The target is a glycosyltransferase family 2 protein from Bradyrhizobium.

Target sequence: MDTAAMTARGLTFIYVEYGDMERLQLELRYSLSTLLYWGCPFQLDVVVYTDKPARYGDLPVRVVDISRDIPEFSRSGLYHHRIKPCVLLKEMEANSNYCVMADTDTFFREGFFEKLLAALRSGAVAVDRRHGRNPFPALAGLTADLPNAGPYRYDPKLAIEYNSGLTAVDPKLHLPVVRDAIAWIDAVLDHGARLLTIEQIALSECLRVHAIAVATMHPVFGHYYRVAHKRYMQWQLRRWKATDGRLFRPQPDTIPYTRLRVRWFRIFAKISATLGRNVETQTRWR

Starting minibinder sequence: MTLEELLAALEDAETADEVMQAFIEFGRSGEDIRPPTQADKEQVIDWFEAFVAGDDERFRELLAER

A model of the two together, with the target as the first chain:
């Protein structure tokens, strides 16, 4: 028996970034810098799926141009967050590594890879965190015929929502879950429901109906998705860019991210405004 | 007020006035009886910016200029 054939699997990290928002590009670069700093204990492959491949030529990443895929993946712009699971599926179909998709507004702390590997080796899917039950009236009465799980009915008493800022999967086990999640999204879109978080709910429901164990990565995974937190981090990322110019080398999560710092930033912005100082705050997210 | 007292006050503060007052009291030596000037307030903003950013090196530089 050749034990070398049982070598540890590699890990493919996936970012999706498209459009013309400098914010997303700065977020991705900081996220990647913190990912590379902590060091993966096995082979790490990082890929960026983007509509502008030249943006990331200076980074140690594989780049895939999706400009021609975006119309199909987004259903001709009907729901752009559908692009994420489509990209994840595309990579899973071509890749035997564990696949991990991360949003751009993220960063990684010490212990991330240890916790991630423990989850993936157990057959779990890893996500950011659990939001708990969040019934959506717009989903009342939703049914679908999922390709792999079969008949589906939305039940708000059973639905647990996970945050999809991180989605780590094993292609050998979880392809049916991701395929069903895309079908779930399409069922909701066909019935005309309007929710910002359809993609996130789809993943959560498909994990439940497939009986897949879920691991959460918070707090070794940082995800600043709330508007006030994004404003604080954008101020910090602009300071980071101005100080370093072209930075991208591995570094720890040096930007302090706490609820207290976000509160102080809001106060700082108010005081600065009373003194006539413009503290480069972002417009409201839409 | 000491640096330790300033840090405790900032952790407790919930308003801009509370934050401004804490820094003004910190910036006063025992001889600063005067009302704060515009320059005092600008210095507080510089201290607070470094503090909020977590830029410890810059914060200490600003304190040393005091």
């Amino acid at each position: 028996m050749d034990t070398a054939a049982m070598t540890a699997r590699g890990l493919t990290f996936i970012y999706v970034e498209y459009g013309d928002m400098e914010r997303l590009q700065l977020e991705l670069r900081y996220s990647l810098s913190t990912l590379l700093y902590w060091g993966c204990p096995f082979q790490l492959d990082v890929v960026v799926y983007t509509d502008k491949p030249a943006r990331y030529g200076d980074l140690p990443v594989r780049v895939v141009d999706i400009s021609r895929d975006i119309p199909e993946f987004s259903r001709s712009g009907l729901y752009h967050h559908r692009i994420k699971p489509c990209v994840l599926l595309k990579e899973m179909e071509a890749n035997s590594n564990y696949c991990v998709m991360a949003d751009t507004d993220t960063f990684f702390r010490e212990g991330f890879f240890e916790k991630l590997l423990a989850a993936l080796r157990s057959g779990a899917v890893a996500v950011d965190r659990r939001h708990g039950r969040n019934p959506f009236p717009a989903l009342a009465g939703l049914t679908a015929d999922l390709p792999n799980a079969g008949p589906y009915r939305y039940d708000p008493k059973l639905a647990i929502e996970y945050n999809s800022g991180l989605t780590a999967v094993d292609p050998k086990l979880h392809l049916p879950v991701v395929r069903d999640a895309i079908a779930w999204i399409d069922a909701v879109l066909d019935h005309g429901a309007r929710l910002l978080t359809i993609e996130q709910i789809a993943l959560s429901e498909c994990l439940r109906v497939h009986a897949i164990a879920v691991a959460t990565m918070h707090p070794v995974f940082g995800h600043y998705y709330r508007v006030a937190h994004k404003r604080y981090m954008q101020w910090q990322l602009r300071r980071w860019k101005a100080t370093d110019g072209r930075l991208f080398r591995p570094q720890p999560d040096t930007i302090p991210y706490t609820r207290l710092r976000v509160r102080w930033f809001r106060i700082f912005a108010k005081i600065s405004a009373t003194l006539g100082r413009n503290v480069e705050t972002q417009t409201r997210w839409r | 007020m000491t640096l330790e007292e300033l840090l405790a006050a900032l952790e407790d503060a919930e308003t801009a006035d509370e934050v401004m007052q804490a820094f003004i009291e910190f910036g006063r030596s025992g001889e600063d009886i005067r009302p704060p000037t515009q320059a005092d307030k600008e210095q507080v903003i510089d201290w607070f910016e470094a503090f909020v950013a977590g830029d410890d090196e810059r914060f200490r530089e600003l304190l040393a200029e005091r």

Every structure and binding outcome here is predicted by computation, and none has been measured.

The first mutant changes the binder from A to P at position 13 and from A to S at position 16. A13 sits in a loop and grazes target R263, while A16, in helix 2, packs against target I271. The pair underperforms the starting design in silico by a wide margin, and no reliable pose emerges. Proline may constrain the loop, and a serine hydroxyl may suit a greasy contact poorly.

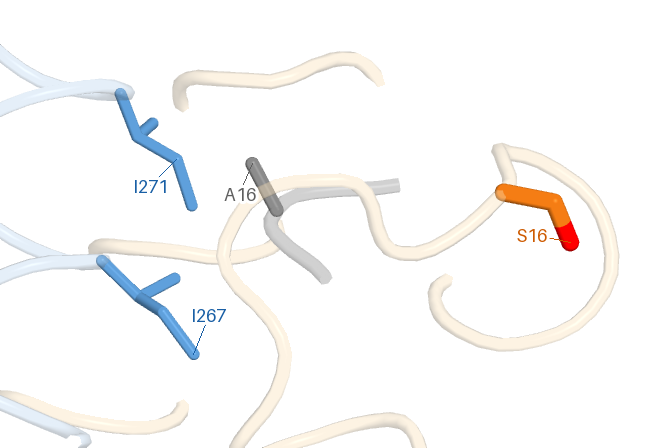
A to S at position 16, overlaid on the earlier pose, with the old side chain gray, the new one orange and target I267 and I271 blue. Dashes in these pictures mark polar contacts in a single prediction; the description keeps to bonds found in a majority of the models.

Next come E to W at position 42 and A to D at position 53, both in helix 4. E42 forms a salt bridge with target R277; A53 rests on target W235 and R239 and has a backbone hydrogen bond with Q236. These mutations are expected to reduce affinity. The binder cannot be placed with confidence, perhaps because tryptophan cannot keep the charge pair or because aspartate fits badly beside target W235.

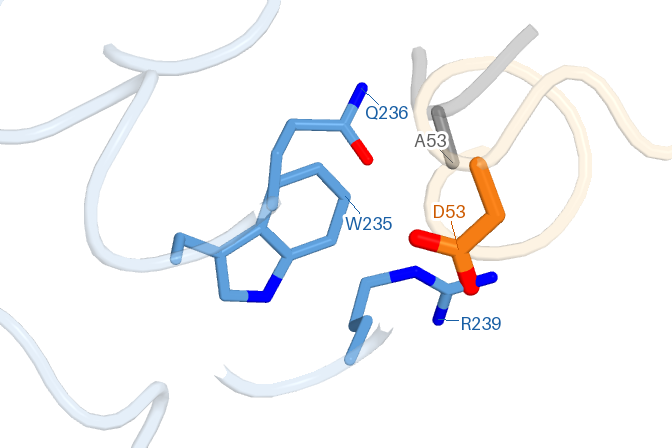
A to D at position 53, superimposed on the earlier pose beside target W235, Q236 and R239.

V to F at position 52 is paired with G to F at position 54. V52, late in helix 4, lies against target W235, W264 and F265, and loop residue G54 brushes target R261. This mutant underperforms in silico and yields no dependable complex. The target's aromatic cluster may lack room for another ring, or the loop may need glycine's flexibility.

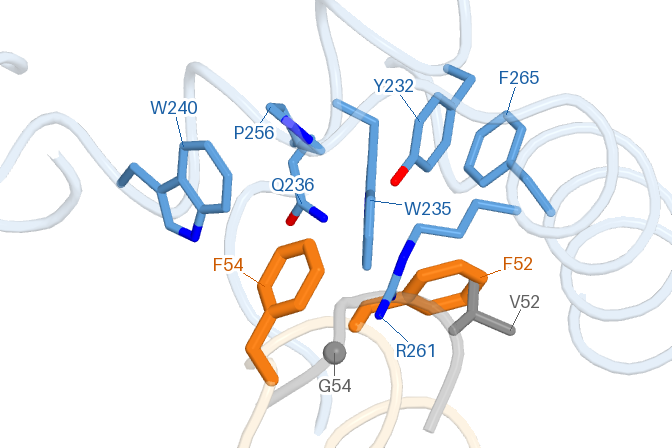
V to F at position 52 and G to F at position 54, among target residues including W235, R261 and F265.

Another mutant combines A to P at position 13 with E to N at position 42, replacing the loop alanine near target R263 and a salt-bridge partner of target R277. It is expected to reduce affinity sharply. Its pose is uncertain. Both mutants with P13 fare very poorly, which casts suspicion on the proline, although asparagine also removes a charge.

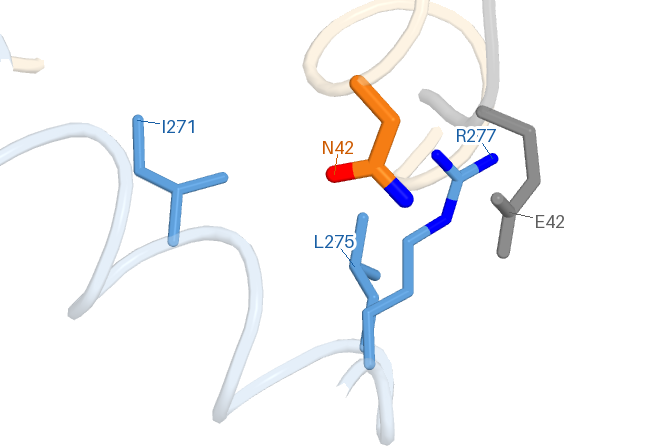
E to N at position 42, laid over the earlier pose near target I271, L275 and R277.

E to F at position 42 and D to A at position 46 replace the helix 4 acids that form salt bridges with target R277. In silico, the result underperforms the starting design. No trustworthy pose is found. Neither new side chain can balance arginine's positive charge, a plausible cause of the decline.

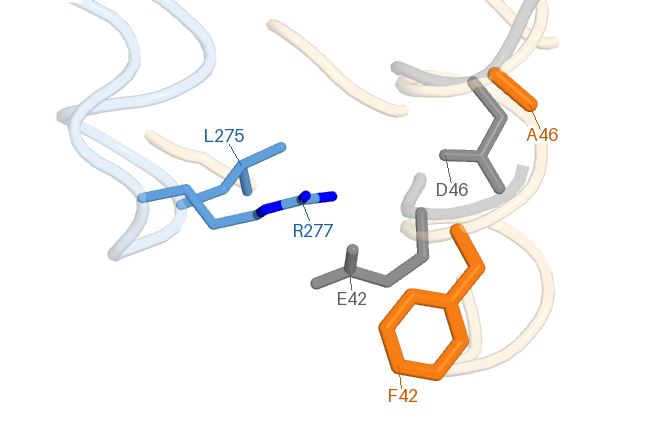
D to A at position 46 and E to F at position 42, with target L275 and R277.

On the hydrophobic face of helix 4, the mutations are I to W at position 45 and F to Y at position 48. I45 contacts target F268, I271, L275 and R277, and F48 meets target W264, I267, F268 and I271. The change is expected to reduce affinity, and the binding mode is unresolved. Tryptophan may crowd the interface, while tyrosine may bury a hydroxyl without a partner.

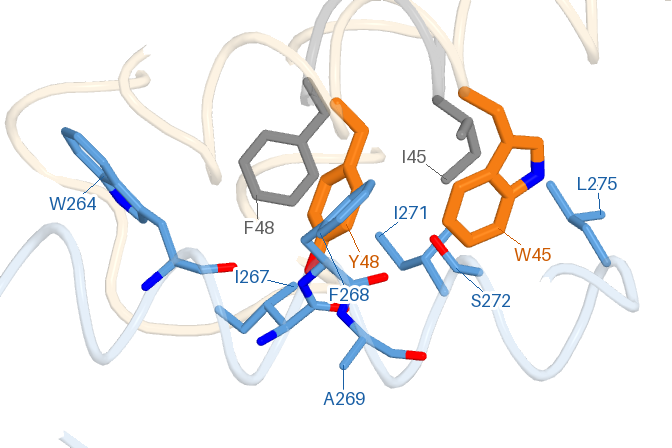
I to W at position 45 and F to Y at position 48, overlaid on the earlier pose by target W264, F268, I271 and L275.

The next pair is E to K at position 14 and G to P at position 30. E14, in a loop, skims target R263 and I267; G30, in helix 3, has no stable contact with the target. The mutant outperforms the start in silico and becomes the best design so far, so both mutations carry forward. Neither K14 nor P30 touches the target consistently, leaving the gain unexplained by contacts. Proline might stiffen the binder locally, but its effect is not isolated.

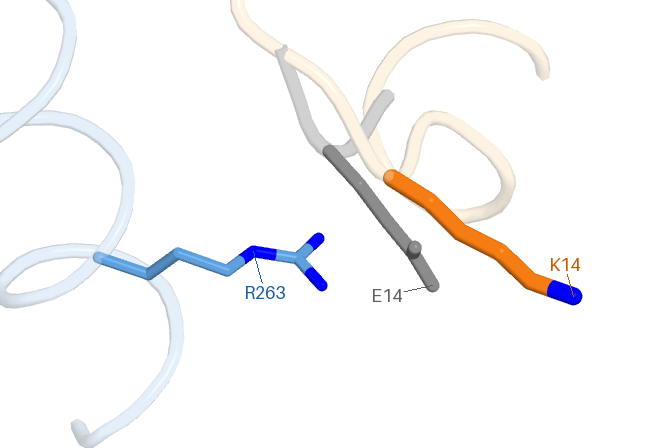
E to K at position 14, shown with target R263.

Onto that design go R to Q at position 28, in helix 2, and P to A at position 35, in helix 3. Neither old residue has a lasting target contact. Together the mutations are expected to enhance affinity, and both join the best design so far. Q28 and A35 also stay off the interface, but binder V52 gains packing with target Y232 and a backbone hydrogen bond to target R261. An adjustment within the binder may seat the end of helix 4 better.

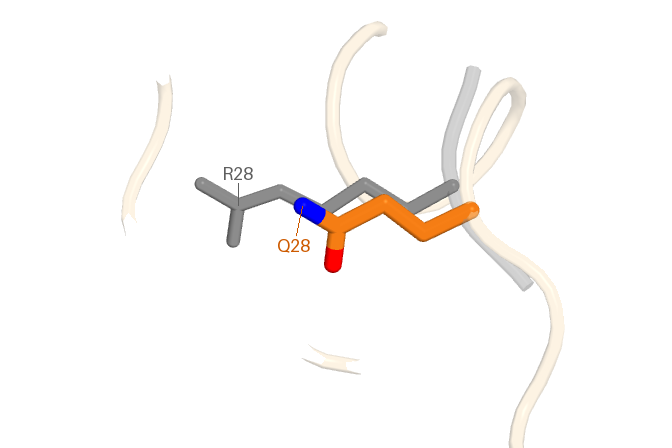
R to Q at position 28, with no target residue near enough to show.

A to S at position 13 accompanies F to V at position 48. A13 now lightly touches target R263 and I267, and F48 still lies among target W264, I267, F268 and I271. This mutant greatly underperforms the best design so far in silico, with no credible pose. Valine is probably too short to fill the ring's space and is less suited to a helix, though the loop mutation may contribute.

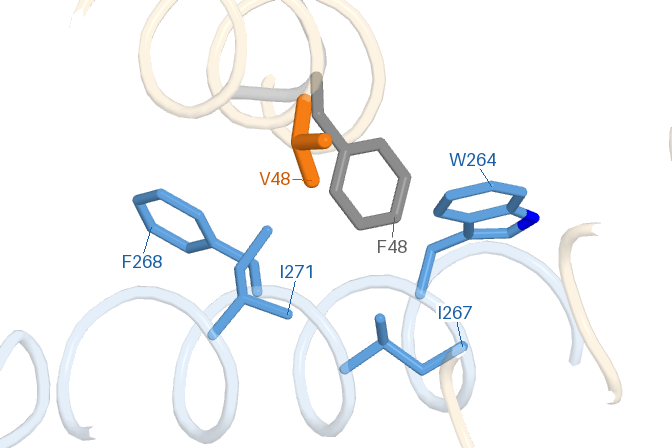
F to V at position 48, facing target W264, I267, F268 and I271.

In helix 4, D to E at position 40 and E to D at position 42 alter length while preserving charge. D40 has no persistent target contact, whereas E42 pairs with target R277. The exchange is expected to reduce affinity substantially. Neither new residue holds a contact, and the binder also loses D46's salt bridge to target R277, I45's packing on target S272 and V52's backbone hydrogen bond to target R261. Aspartate at position 42 may reach the arginine poorly, loosening the helix's grip.

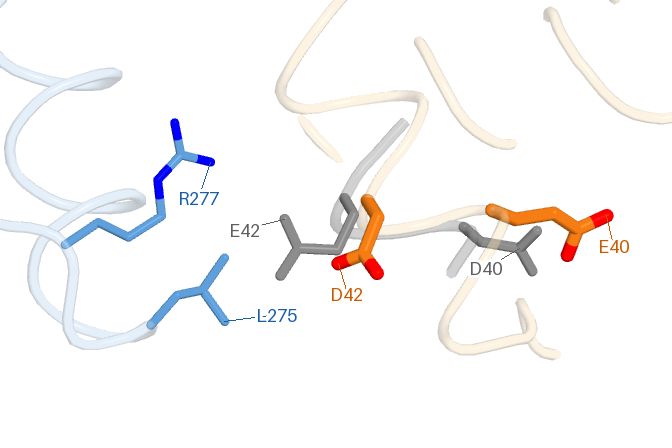
E to D at position 42 and D to E at position 40, with target L275 and R277.

A to G at position 16 is tried with E to D at position 42. A16 leans on target I271, and E42 bridges to target R277. The combination underperforms heavily in silico. G16 only grazes target I267 and I271, D42 scarcely reaches target R277, and binder A53 stops packing against target R239. Each side chain is a carbon shorter, which appears to weaken its contact, and glycine may also destabilize helix 2.

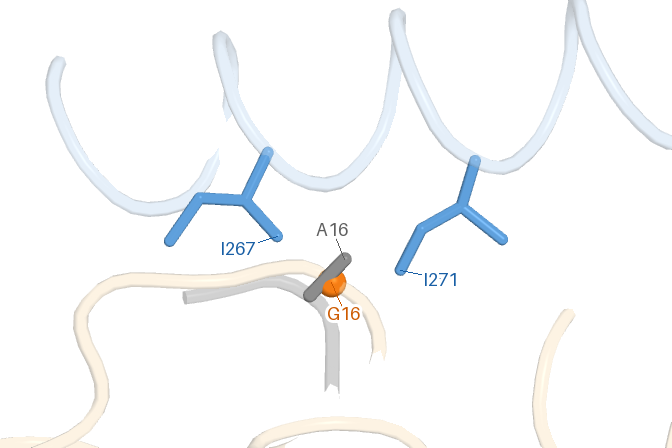
A to G at position 16, next to target I267 and I271.

The following mutant carries E to R at position 11 and E to D at position 42. E11, in helix 1, has a backbone hydrogen bond with target R263, and E42 has its salt bridge to target R277. These changes are expected to reduce affinity greatly, and no pose is well supported. R11 might be repelled by target R263, but D42 is common to this and the previous two mutants, making it a likely contributor.

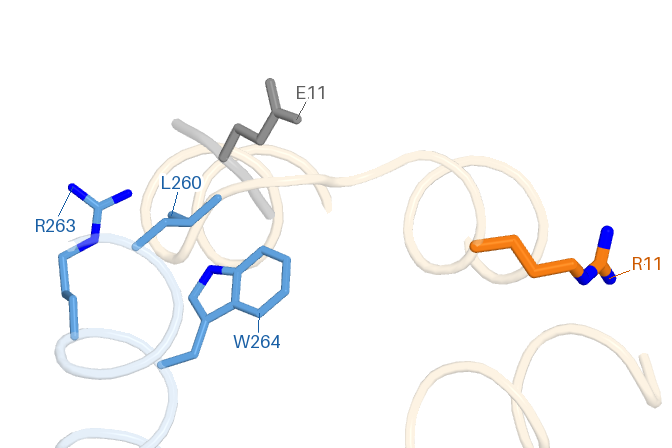
E to R at position 11, superimposed on the earlier pose with target L260, R263 and W264.

P to L at position 36, in the loop before helix 4, is combined with D to E at position 40. Neither P36 nor D40 engages the target steadily. The mutant strongly outperforms the best design so far in silico and takes its place, with both mutations retained. L36 and E40 make no stable target contact either, yet the pose shifts. In helix 2, A16 and M20 gain packing on target W264, and M20 also meets target I267. In helix 1, L10 gives up its packing and backbone hydrogen bond with target W264, and E11 loses its bond to target R263.

Removing proline may free the loop and let helix 2 cover more of this hydrophobic surface, although the two mutations are not separated. The presence of E40 here also points to D42 as the likelier problem in their earlier pairing.

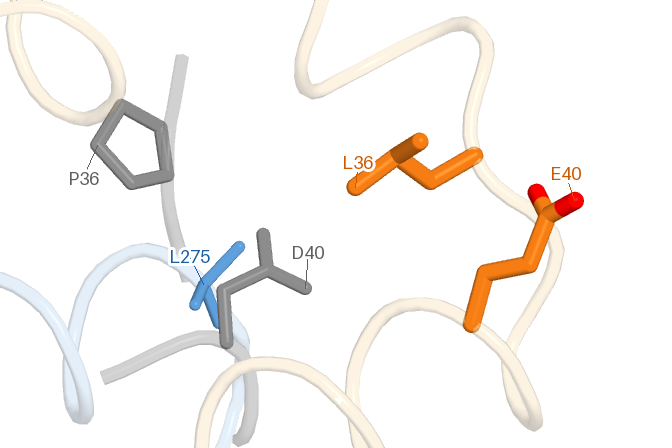
P to L at position 36 and D to E at position 40, with the old binder overlaid on the new pose and target L275 drawn.

From this design, the next mutations are A to S at position 16 and F to A at position 48. A16 now rests on target W264, and F48 on target I267, F268 and I271. The pair is expected to reduce affinity markedly. No reliable complex is predicted. Alanine probably leaves a hollow where the ring sits, and serine adds polarity at a nonpolar contact.

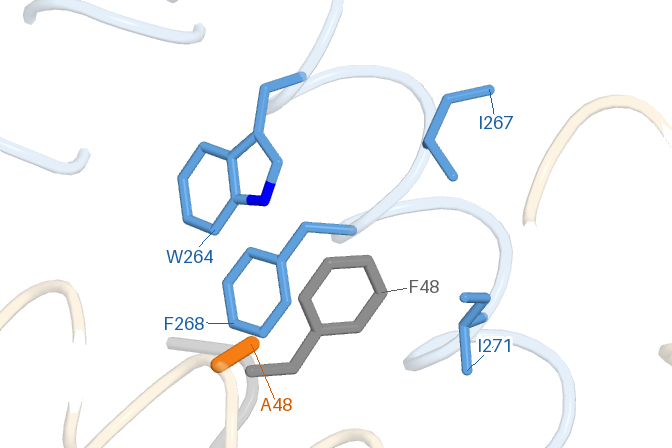
F to A at position 48, opposite target W264, I267, F268 and I271.

E to R at position 11 and E to D at position 42 return on the new background. Here E11 has no regular target contact, and E42 only brushes target R277. In silico the mutant underperforms severely, and its placement is uncertain. Such faint contacts do not account for the loss; longer-range electrostatics or aspartate's weaker preference for helices might.

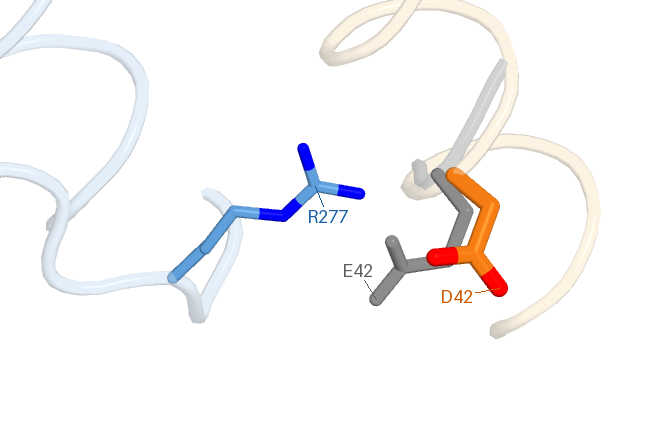
E to D at position 42, laid over the earlier pose beside target R277.

Within helix 2, M to Y at position 20 comes with G to D at position 27. M20 packs against target W264 and I267, and G27 just reaches target I271. The mutations are expected to reduce affinity by a large amount, and no convincing pose results. A rigid ring may fit less well than flexible methionine, or aspartate may bring charge too close to the target's isoleucine.

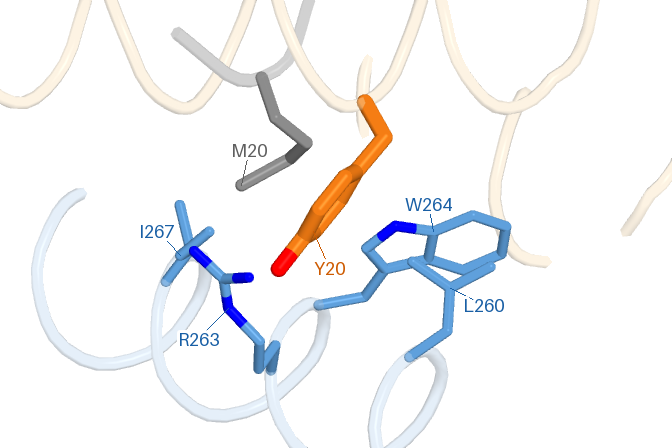
M to Y at position 20, with target L260, R263, W264 and I267.

L to A at position 7 is paired with I to S at position 33. L7, in helix 1, makes no sustained target contact, while I33, in helix 3, sits against target L275. This mutant underperforms the best design so far by a wide margin in silico and cannot be positioned reliably. Serine likely gives up hydrophobic packing, and trimming L7 may weaken the binder's own fold.

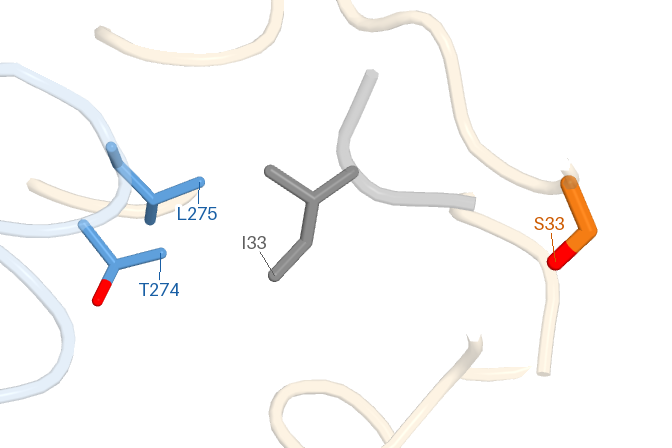
I to S at position 33, overlaid on the earlier pose near target T274 and L275.

The best design overall carries E to K at position 14, R to Q at position 28, G to P at position 30, P to A at position 35, P to L at position 36 and D to E at position 40. It far outperforms the start in silico, and its interface is predicted with confidence.

Final sequence: MTLEELLAALEDAKTADEVMQAFIEFGQSPEDIRALTQAEKEQVIDWFEAFVAGDDERFRELLAER

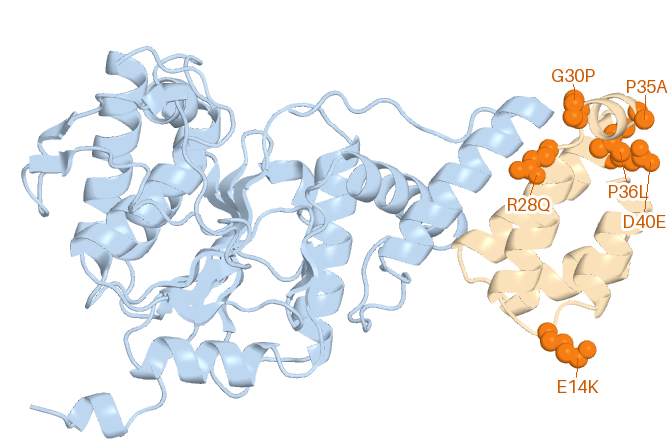
The whole final complex, with the target pale blue, the binder pale orange and the side chains that differ from the start as orange spheres.

The predictions favor a binder that covers the target's hydrophobic helical face, from W264 to L275, with closely fitting nonpolar side chains. Binder helix 4 supplies much of this: a branched I45 against target F268 and L275, an aromatic F48 against target I267, F268 and I271, and a compact V52 and A53 by target W235. Binder A16, M20 and F51 cover target W264, binder I24 meets target I267, and binder F26, I33, K41 and V44 surround target L275.

Around that patch, the models favor acids facing the target's arginines: D46 pairs with target R277, and E49 with target R239 and R277. Glutamate appears preferable at binder position 42, even where its contact is faint. Backbone hydrogen bonds tie binder F51 and V52 to target R261, and binder A53 to target Q236.

The predictions argue against shrinking F48, adding bulk at binder positions 20, 45 or 52, adding polarity at 16, 27, 33, 48 or 53, placing proline at 13, and shortening or neutralizing E42. Each warning rests on paired mutations, so individual blame remains uncertain. All the computed gains come from residues with little or no target contact, which favors keeping the contact side chains and varying the loops and helices that position them.